Scientist: The odorant-binding protein 83a-like from Chalcidoidea gives a binder a split problem. Greasy side chains, many of them methionines, lie next to a helix surface rich in amides and charges. A nanobody has to cover the first without water-loving groups and answer the second with matched polar ones.
The target's sequence: MDIDGLKNMVKPMSKSCKSKTGVSDELVQGTHNGEFPRDRKLMCYFKCISVLLKIMNKQGEVNTKTVENQINILANDEVAPRLKEVAKLCYETVERNEDACEYALDLAYCTFTKDSSVYFLP
The starting nanobody's sequence: EVQLVESGGGLVQPGGSLRLSCAASGGDTSLNTVGWFRQAPGKEREFVAAILVEINLTAYADSVKGRFTISADNSKNTAYLQMNSLKPEDTAVYYCAKSNDRGEADWGQGTLVTVSS

The two are predicted to dock like this:
């Protein structure tokens, strides 16, 4: 899938995770402008999506081989190399946090700042 | 070591149907995320469909949406691609791929689908 396809795939996950965490649409849309406040609802929203995508397990752990395999299955040959490069860089540079919600936000922020063109949250 | 075996390919007329199967056998046969891809001669491999099996979430390329249906049967470690209303543009070698909980991707050998009158 291209980026638009990935955004469409995440759309039902986003709706479910907004309901589950109570995060506002305004906070979620603000991330497309680079606004990643440490709001608890926003942080856990990113954890919820990451778990559904199998990027993160329920305990908040990330396995880089699992992430790479999900990208290879879901993303096309144009998007996949860029997304894998950013995912690897962010895994290596973002400090592991035992709070899965905070860790998920930090990974999402890193992804956006390194290459916003592969940031596919709707 | 796990092996994926695609089957169900063949020659079919435009408007016809085929059902592709992707059976996992050997080592880790669990299904988590399964994707179907295709490659026509002289073309780059393209995404066709995917399923995140645990949550039964499906995604399709725009070119096949409404015509193709992906599904999975975890009791048989098998994923399926039902292809309806086939067009000559669907002619390709179809590949399945799966991921597992150990962070590995496994690929099938491919099955040829030819749509021609």
């Amino acid at each position: 899938m291209d980026i638009d396809g990935l955004k469409n795939m995440v759309k039902p996950m986003s709706k479910s995770c907004k309901s589950k965490t109570g995060v506002s649409d305004e906070l979620v849309q603000g991330t497309h402008n680079g606004e990643f406040p440490r709001d608890r609802k926003l942080m856990c929203y990113f954890k919820c999506i990451s778990v559904l995508l199998k990027i993160m397990n329920k305990q908040g752990e990330v396995n880089t081989k699992t992430v790479e395999n999900q990208i290879n299955i879901l993303a096309n040959d144009e998007v996949a190399p860029r997304l894998k490069e950013v995912a690897k860089l962010c895994y290596e540079t973002v400090e592991r946090n035992e709070d899965a919600c905070e860790y998920a936000l930090d990974l999402a922020y890193c992804t956006f700042t390194k290459d916003s063109s592969v940031y596919f949250l709707p | 070591e796990v092996q994926l075996v695609e089957s169900g390919g063949g020659l079919v007329q435009p408007g016809g149907s085929l059902r592709l199967s992707c059976a996992a056998s050997g080592g880790d046969t669990s299904l988590n995320t399964v994707g179907w891809f295709r490659q026509a001669p002289g073309k780059e491999r393209e995404f066709v469909a995917a399923i995140l099996v645990e949550i039964n979430l499906t995604a399709y390329a725009d070119s096949v949406k409404g015509r193709f249906t992906i599904s999975a049967d975890n009791s048989k470690n098998t994923a399926y691609l039902q292809m309806n209303s086939l067009k000559p543009e669907d002619t390709a070698v179809y590949y399945c791929a799966k991921s597992n909980d150990r962070g590995e991707a496994d690929w099938g050998q491919g099955t040829l689908v030819t749509v021609s009158s």

Colleague: Every structure and binding effect we discuss is computed, not measured, and may be mistaken. The start is the first running best. Its CDR2 covers target M1, M9, P12 and M13, while CDR1 and CDR3 meet the helix around target N69, Q70 and I73.

Scientist: Take A50N, in CDR2. What does the mutant do?

Colleague: It is predicted to destabilize the complex, so A50 stays. A50 only grazes target L74, and with N50 the model finds no dependable placement. A polar amide probably suits that greasy neighbour less well than a small methyl.

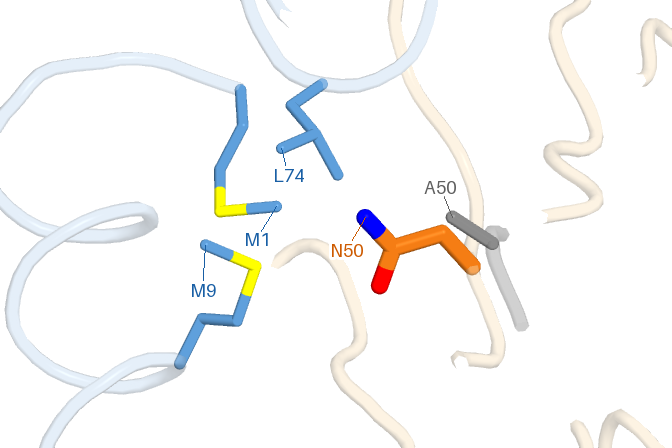
Close-up of A50N near target M1, M9 and L74, with the old side chain gray, the new one orange and the target blue. Only one of the repeated predictions is pictured each time, with dashes for its possible hydrogen bonds; some don't hold up in repeat predictions, and the text doesn't count them.

Scientist: Next is I55L/S99K, one edit in CDR2 and one in CDR3.

Colleague: The pair is predicted to destabilize the complex, and the running best is unchanged. I55 packs against target M13 and S99 hydrogen-bonds to target Q70; neither contact can be relied on in the mutant. Lysine is much larger than serine and charged, which may be the trouble, but the two edits can't be separated here.

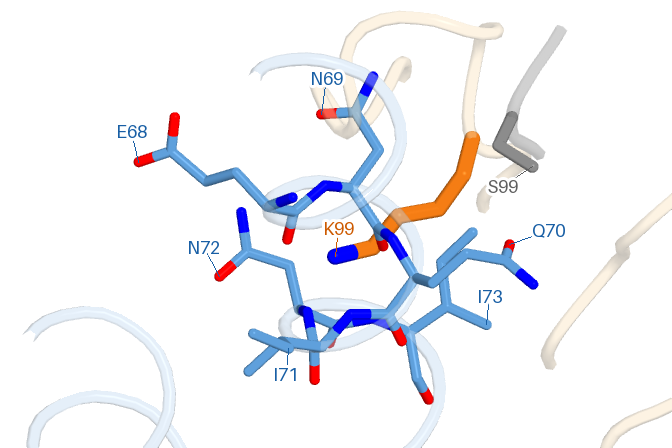
Close-up of S99K, laid onto the earlier design's pose, near target E68, N69, Q70 and I73.

Scientist: And L57R, also in CDR2?

Colleague: This mutant is predicted to destabilize the complex, so L57 remains. L57 nestles among target M9, P12 and M13, and the arginine version has no trustworthy pose. A positive charge likely pays a price in such an oily pocket, with no acid listed there to pair with it.

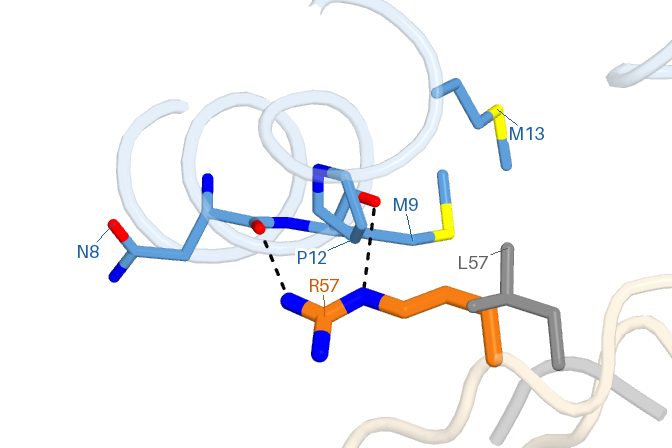
Close-up of L57R near target N8, M9, P12 and M13.

Scientist: In CDR3, G103D puts an acid where there was no side chain.

Colleague: It is predicted to destabilize the complex, and G103 is kept. The glycine's backbone hydrogen-bonds to target T66 and N69, and those bonds are no longer assured. The contacts don't say why, since aspartate has a backbone too.

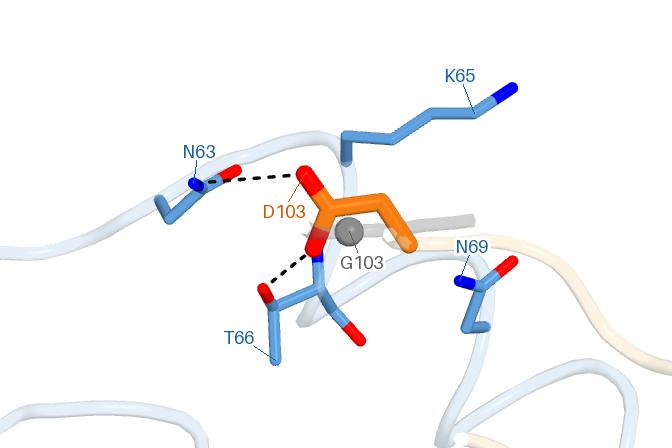
Close-up of G103D near target N63, K65, T66 and N69.

Scientist: What about R102H/E104W, on either side of that glycine?

Colleague: Together they are predicted to destabilize the complex; both original residues stay. R102 lightly touches target N63 and T66, and E104 lightly touches N69. With so little contact to lose, the old interface doesn't explain the result, though a bulky, aromatic tryptophan may sit poorly among polar neighbours.

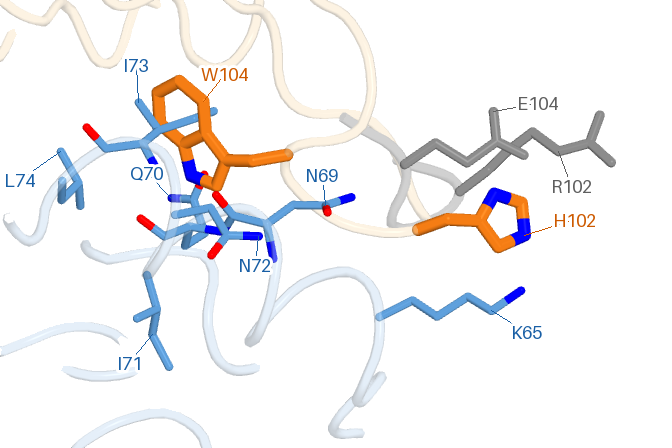
Close-up of R102H/E104W, laid onto the earlier design's pose, near target K65, N69, Q70, N72 and I73.

Scientist: T33I/S99K joins a CDR1 edit to the lysine we saw before.

Colleague: That mutant is predicted to destabilize the complex, leaving the running best in place. T33 does two jobs, hydrogen-bonding to target Q70 and packing on I73. Isoleucine can offer only the greasy half. S99K is again part of a losing pair, so the blame remains shared.

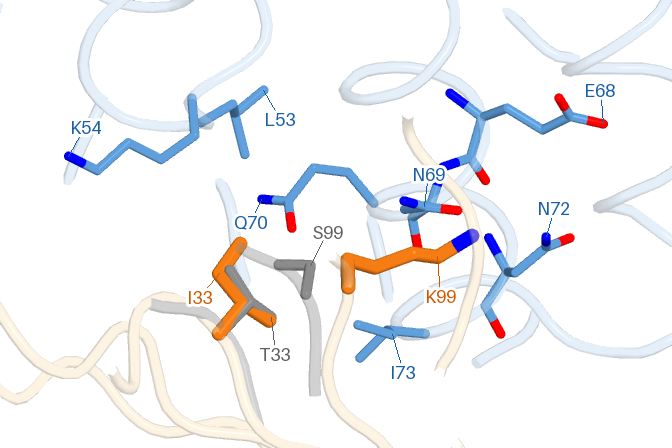
Close-up of T33I/S99K, laid onto the earlier design's pose, near target K54, N69, Q70 and I73.

Scientist: Now L52R, on the nanobody's CDR2.

Colleague: It, too, is predicted to destabilize the complex, and the binder keeps L52. That leucine lies lightly against target M13, L52, L53 and L74. Arginine brings charge to an all-greasy neighbourhood, a likely reason that the model loses its confident fit.

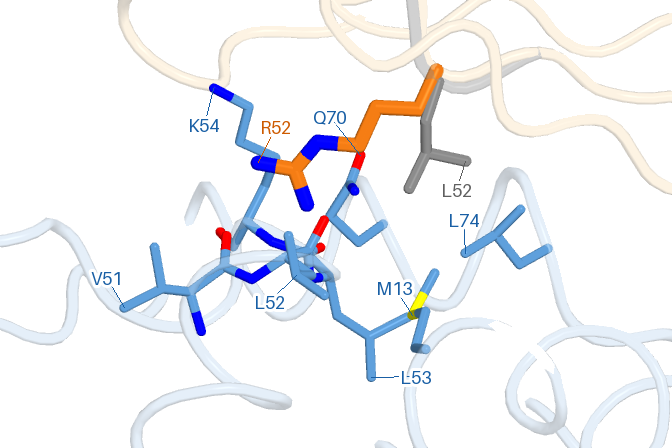
Close-up of L52R, laid onto the earlier design's pose, near target M13, L52, L53 and L74.

Scientist: T33S/A59W trims one side chain in CDR1 and enlarges another in CDR2.

Colleague: The prediction is that this pair destabilizes the complex, so neither edit is carried forward. T33 bonds to target Q70 and packs on I73; A59 packs on target M1 and M9. Serine keeps the hydroxyl but loses a methyl, while tryptophan may simply be too big for alanine's place. Which matters more is unresolved.

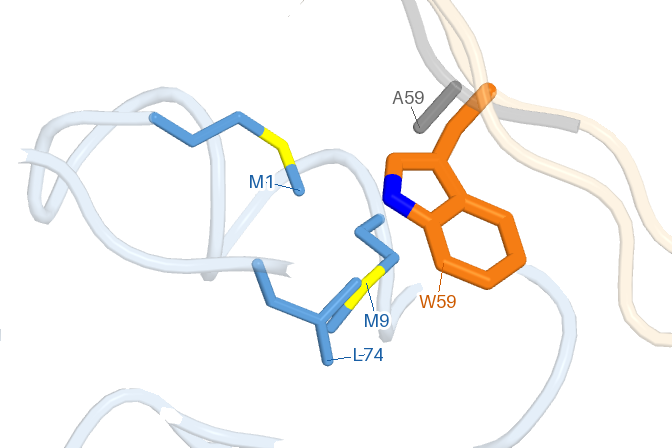
Close-up of A59W, from the T33S/A59W mutant, near target M1, M9 and L74.

Scientist: S99Y tests the CDR3 serine by itself.

Colleague: Alone, it is predicted to destabilize the complex, and S99 holds its place. Serine's hydrogen bond to target Q70 is not dependably replaced, even though tyrosine also carries a hydroxyl. Size is the plausible culprit, which would fit the lysine pairs as well.

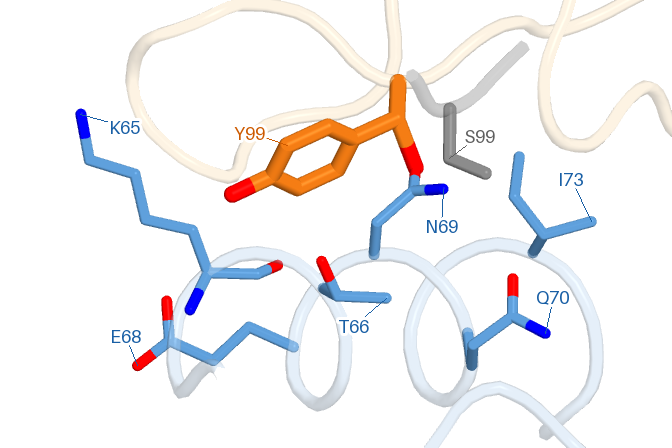
Close-up of S99Y near target T66, N69, Q70 and I73.

Scientist: A59N/G103I, then, a polar edit in CDR2 with a greasy one in CDR3?

Colleague: As a pair they are predicted to destabilize the complex; the running best keeps A59 and G103. A59 packs on target M1 and M9, where asparagine's polarity is a likely handicap. At G103, whose backbone bonds to target T66 and N69, isoleucine adds a greasy group beside polar residues. Either could be at fault.

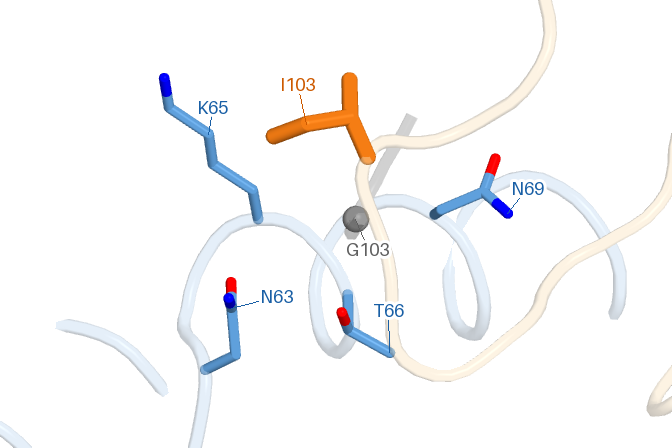
Close-up of G103I, from the A59N/G103I mutant, near target N63, K65, T66 and N69.

Scientist: E104R reverses a charge in CDR3.

Colleague: By itself it is predicted to destabilize the complex, so E104 stays. The glutamate has only a light touch on target N69, and the arginine mutant has no pose worth trusting. The contacts give no clear cause.

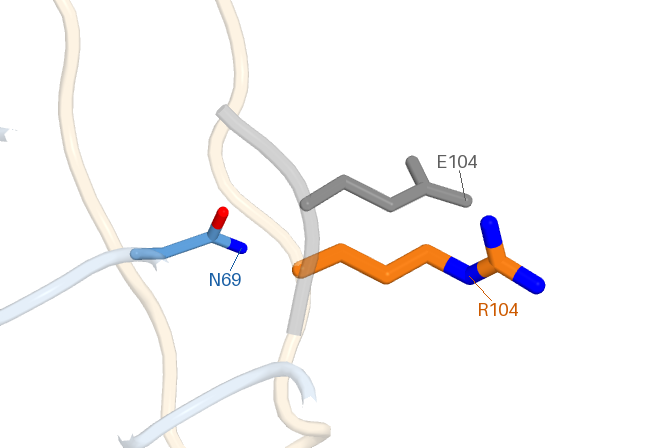
Close-up of E104R near target N69.

Scientist: E54Q/D101S removes an acid from CDR2 and another from CDR3.

Colleague: This double mutant is predicted to destabilize the complex, and both acids are retained. Binder E54 forms a salt bridge with target K54, which neutral glutamine cannot do. D101 merely brushes target T66. The lost salt bridge is the likelier cause, but no single edit confirms it.

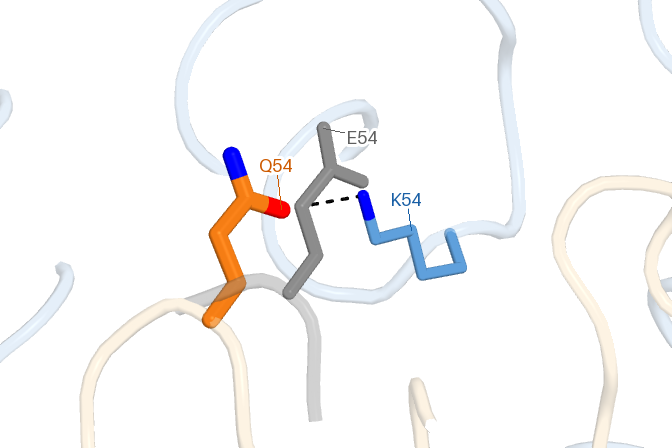
Close-up of E54Q, from the E54Q/D101S mutant, near target K54.

Scientist: V34L/G35S makes two small changes in CDR1.

Colleague: They are jointly predicted to destabilize the complex, and the running best stands. V34 and G35 each make slight contact with target I73. That is too little to account for the result, or to divide it between them.

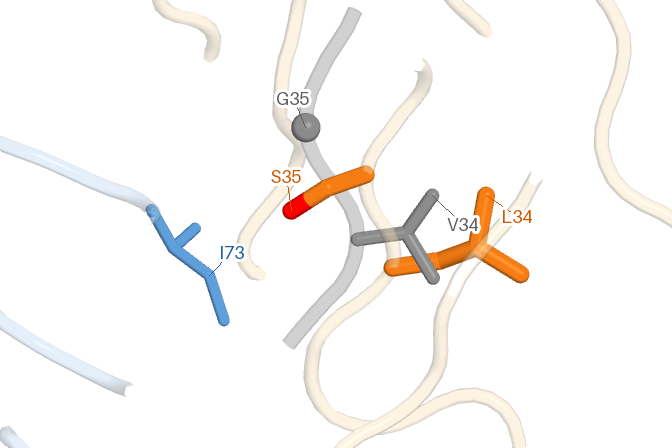
Close-up of V34L/G35S near target I73.

Scientist: Then I55A, which cuts the CDR2 isoleucine down to a methyl?

Colleague: It is predicted to leave the complex about as stable as before, so the running best still carries I55. Isoleucine packs on target M13; alanine only skims target L52. Apparently little depends on this side chain, perhaps because neighbouring greasy residues already cover the area.

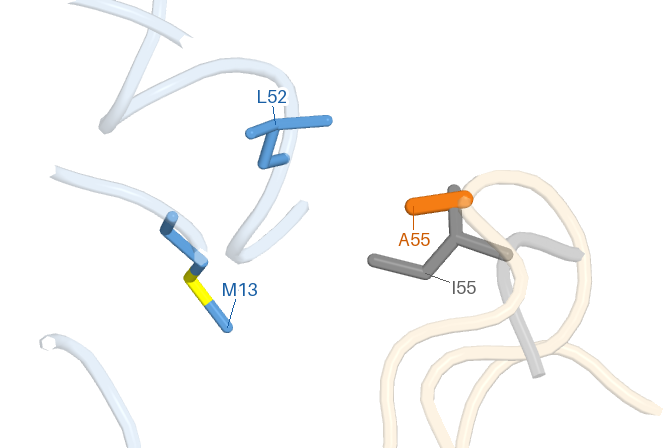
Close-up of I55A near target M13 and L52.

Scientist: A105P is at the end of CDR3.

Colleague: This one is predicted to stabilize the complex greatly, and P105 joins the running best. A105 packs on target N69, whereas P105 packs on N72 and I73. Nearby, N100 gains hydrogen bonds to target N69 from both its backbone and its side chain, and G103 gains a backbone-to-backbone bond with K65. Proline's larger nonpolar surface probably suits I73 better.

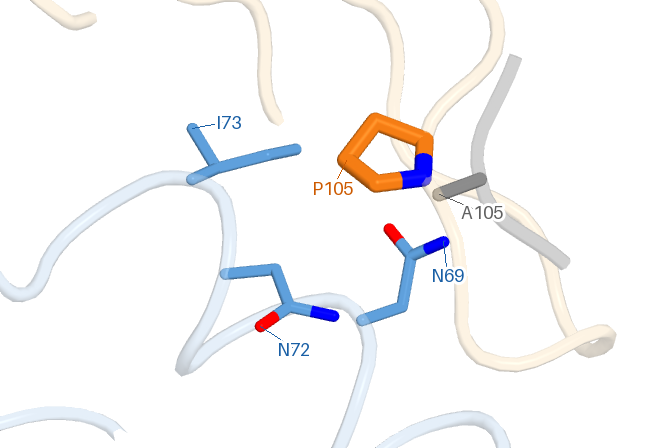
Close-up of A105P near target N69, N72 and I73.

Scientist: With P105 in place, G103R/E104D revisits two CDR3 positions.

Colleague: The mutant is predicted to stabilize the complex further, by a plain margin, and both edits are carried forward. G103 makes only backbone bonds, to target K65, N69 and N72. R103 keeps those to N69 and N72, packs on K65 and E68, and adds a salt bridge with E68. E104 places its negative charge near that same E68; D104 hydrogen-bonds to target N72 instead and keeps a backbone bond to N69. Opposite charges meeting at E68 likely help, though the edits' shares are unknown.

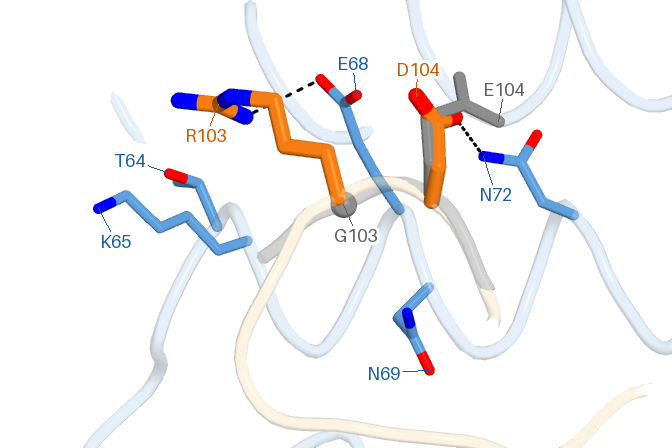
Close-up of G103R/E104D near target K65, E68, N69 and N72.

Scientist: N100L swaps a CDR3 amide for a greasy chain of similar size.

Colleague: It is predicted to destabilize the complex severely, so N100 is kept. Asparagine reaches target N69 with hydrogen bonds from backbone and side chain alike. Leucine's side chain can form none, a likely reason for the loss of a confident pose.

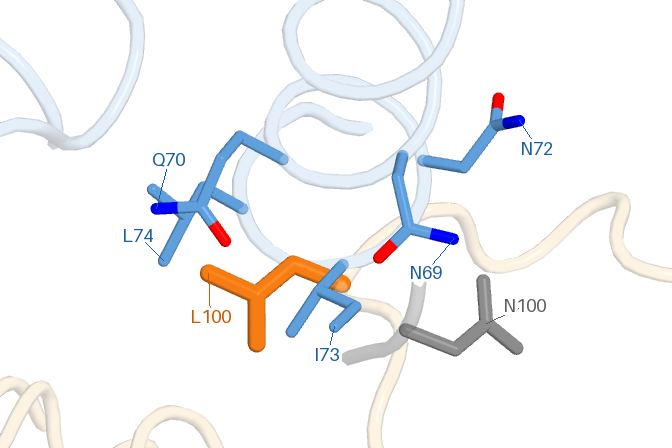
Close-up of N100L, laid onto the earlier design's pose, near target N69, Q70, N72 and I73.

Scientist: And T33R/N100S, across CDR1 and CDR3?

Colleague: This pair is also predicted to destabilize the complex severely, and the running best keeps T33 and N100. T33 bonds to target Q70 and packs on it and I73; N100 holds N69. Arginine is bulky and charged beside I73, and serine is shorter than asparagine, so either change might do the harm.

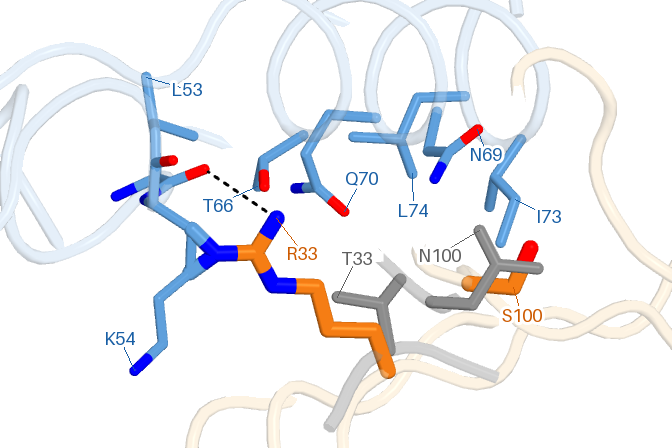
Close-up of T33R/N100S near target N69, Q70, I73 and L74.

Scientist: So which design finishes on top?

Colleague: The start plus A105P/G103R/E104D, predicted to form a far more stable complex than the start does.
The final nanobody's sequence: EVQLVESGGGLVQPGGSLRLSCAASGGDTSLNTVGWFRQAPGKEREFVAAILVEINLTAYADSVKGRFTISADNSKNTAYLQMNSLKPEDTAVYYCAKSNDRRDPDWGQGTLVTVSS

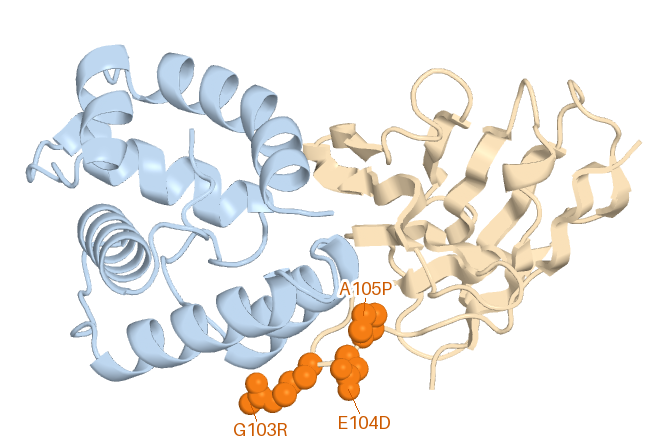
The whole final complex, with the target pale blue, the binder pale orange and the changed side chains as orange spheres.

Scientist: What does this target want from a binder, then?

Colleague: The predictions favor two matched surfaces. Against target M1, M9, P12 and M13, they favor a greasy residue at 57 and a small one at 59, and L57R argues against charge there. Binder L52 also seems better left uncharged. Position 55 is forgiving, at least towards alanine.

Along the helix, N100 appears to need its amide for target N69, and S99 is best kept small beside Q70. T33 pairs a hydroxyl with a greasy face, and every replacement loses, though always in company. At 105, proline is favored against I73. At 103, arginine facing E68 is favored over glycine, but it was tried only with E104D; aspartate there loses alone, and would bring a like charge towards E68. At 104, aspartate does well beside R103, while arginine loses in the earlier background.

Keep an acid at 54 for target K54, with some doubt, since E54Q was never tried alone. Avoid charge in the methionine pocket, bulk at 99, and greasy side chains where N69 wants a polar partner.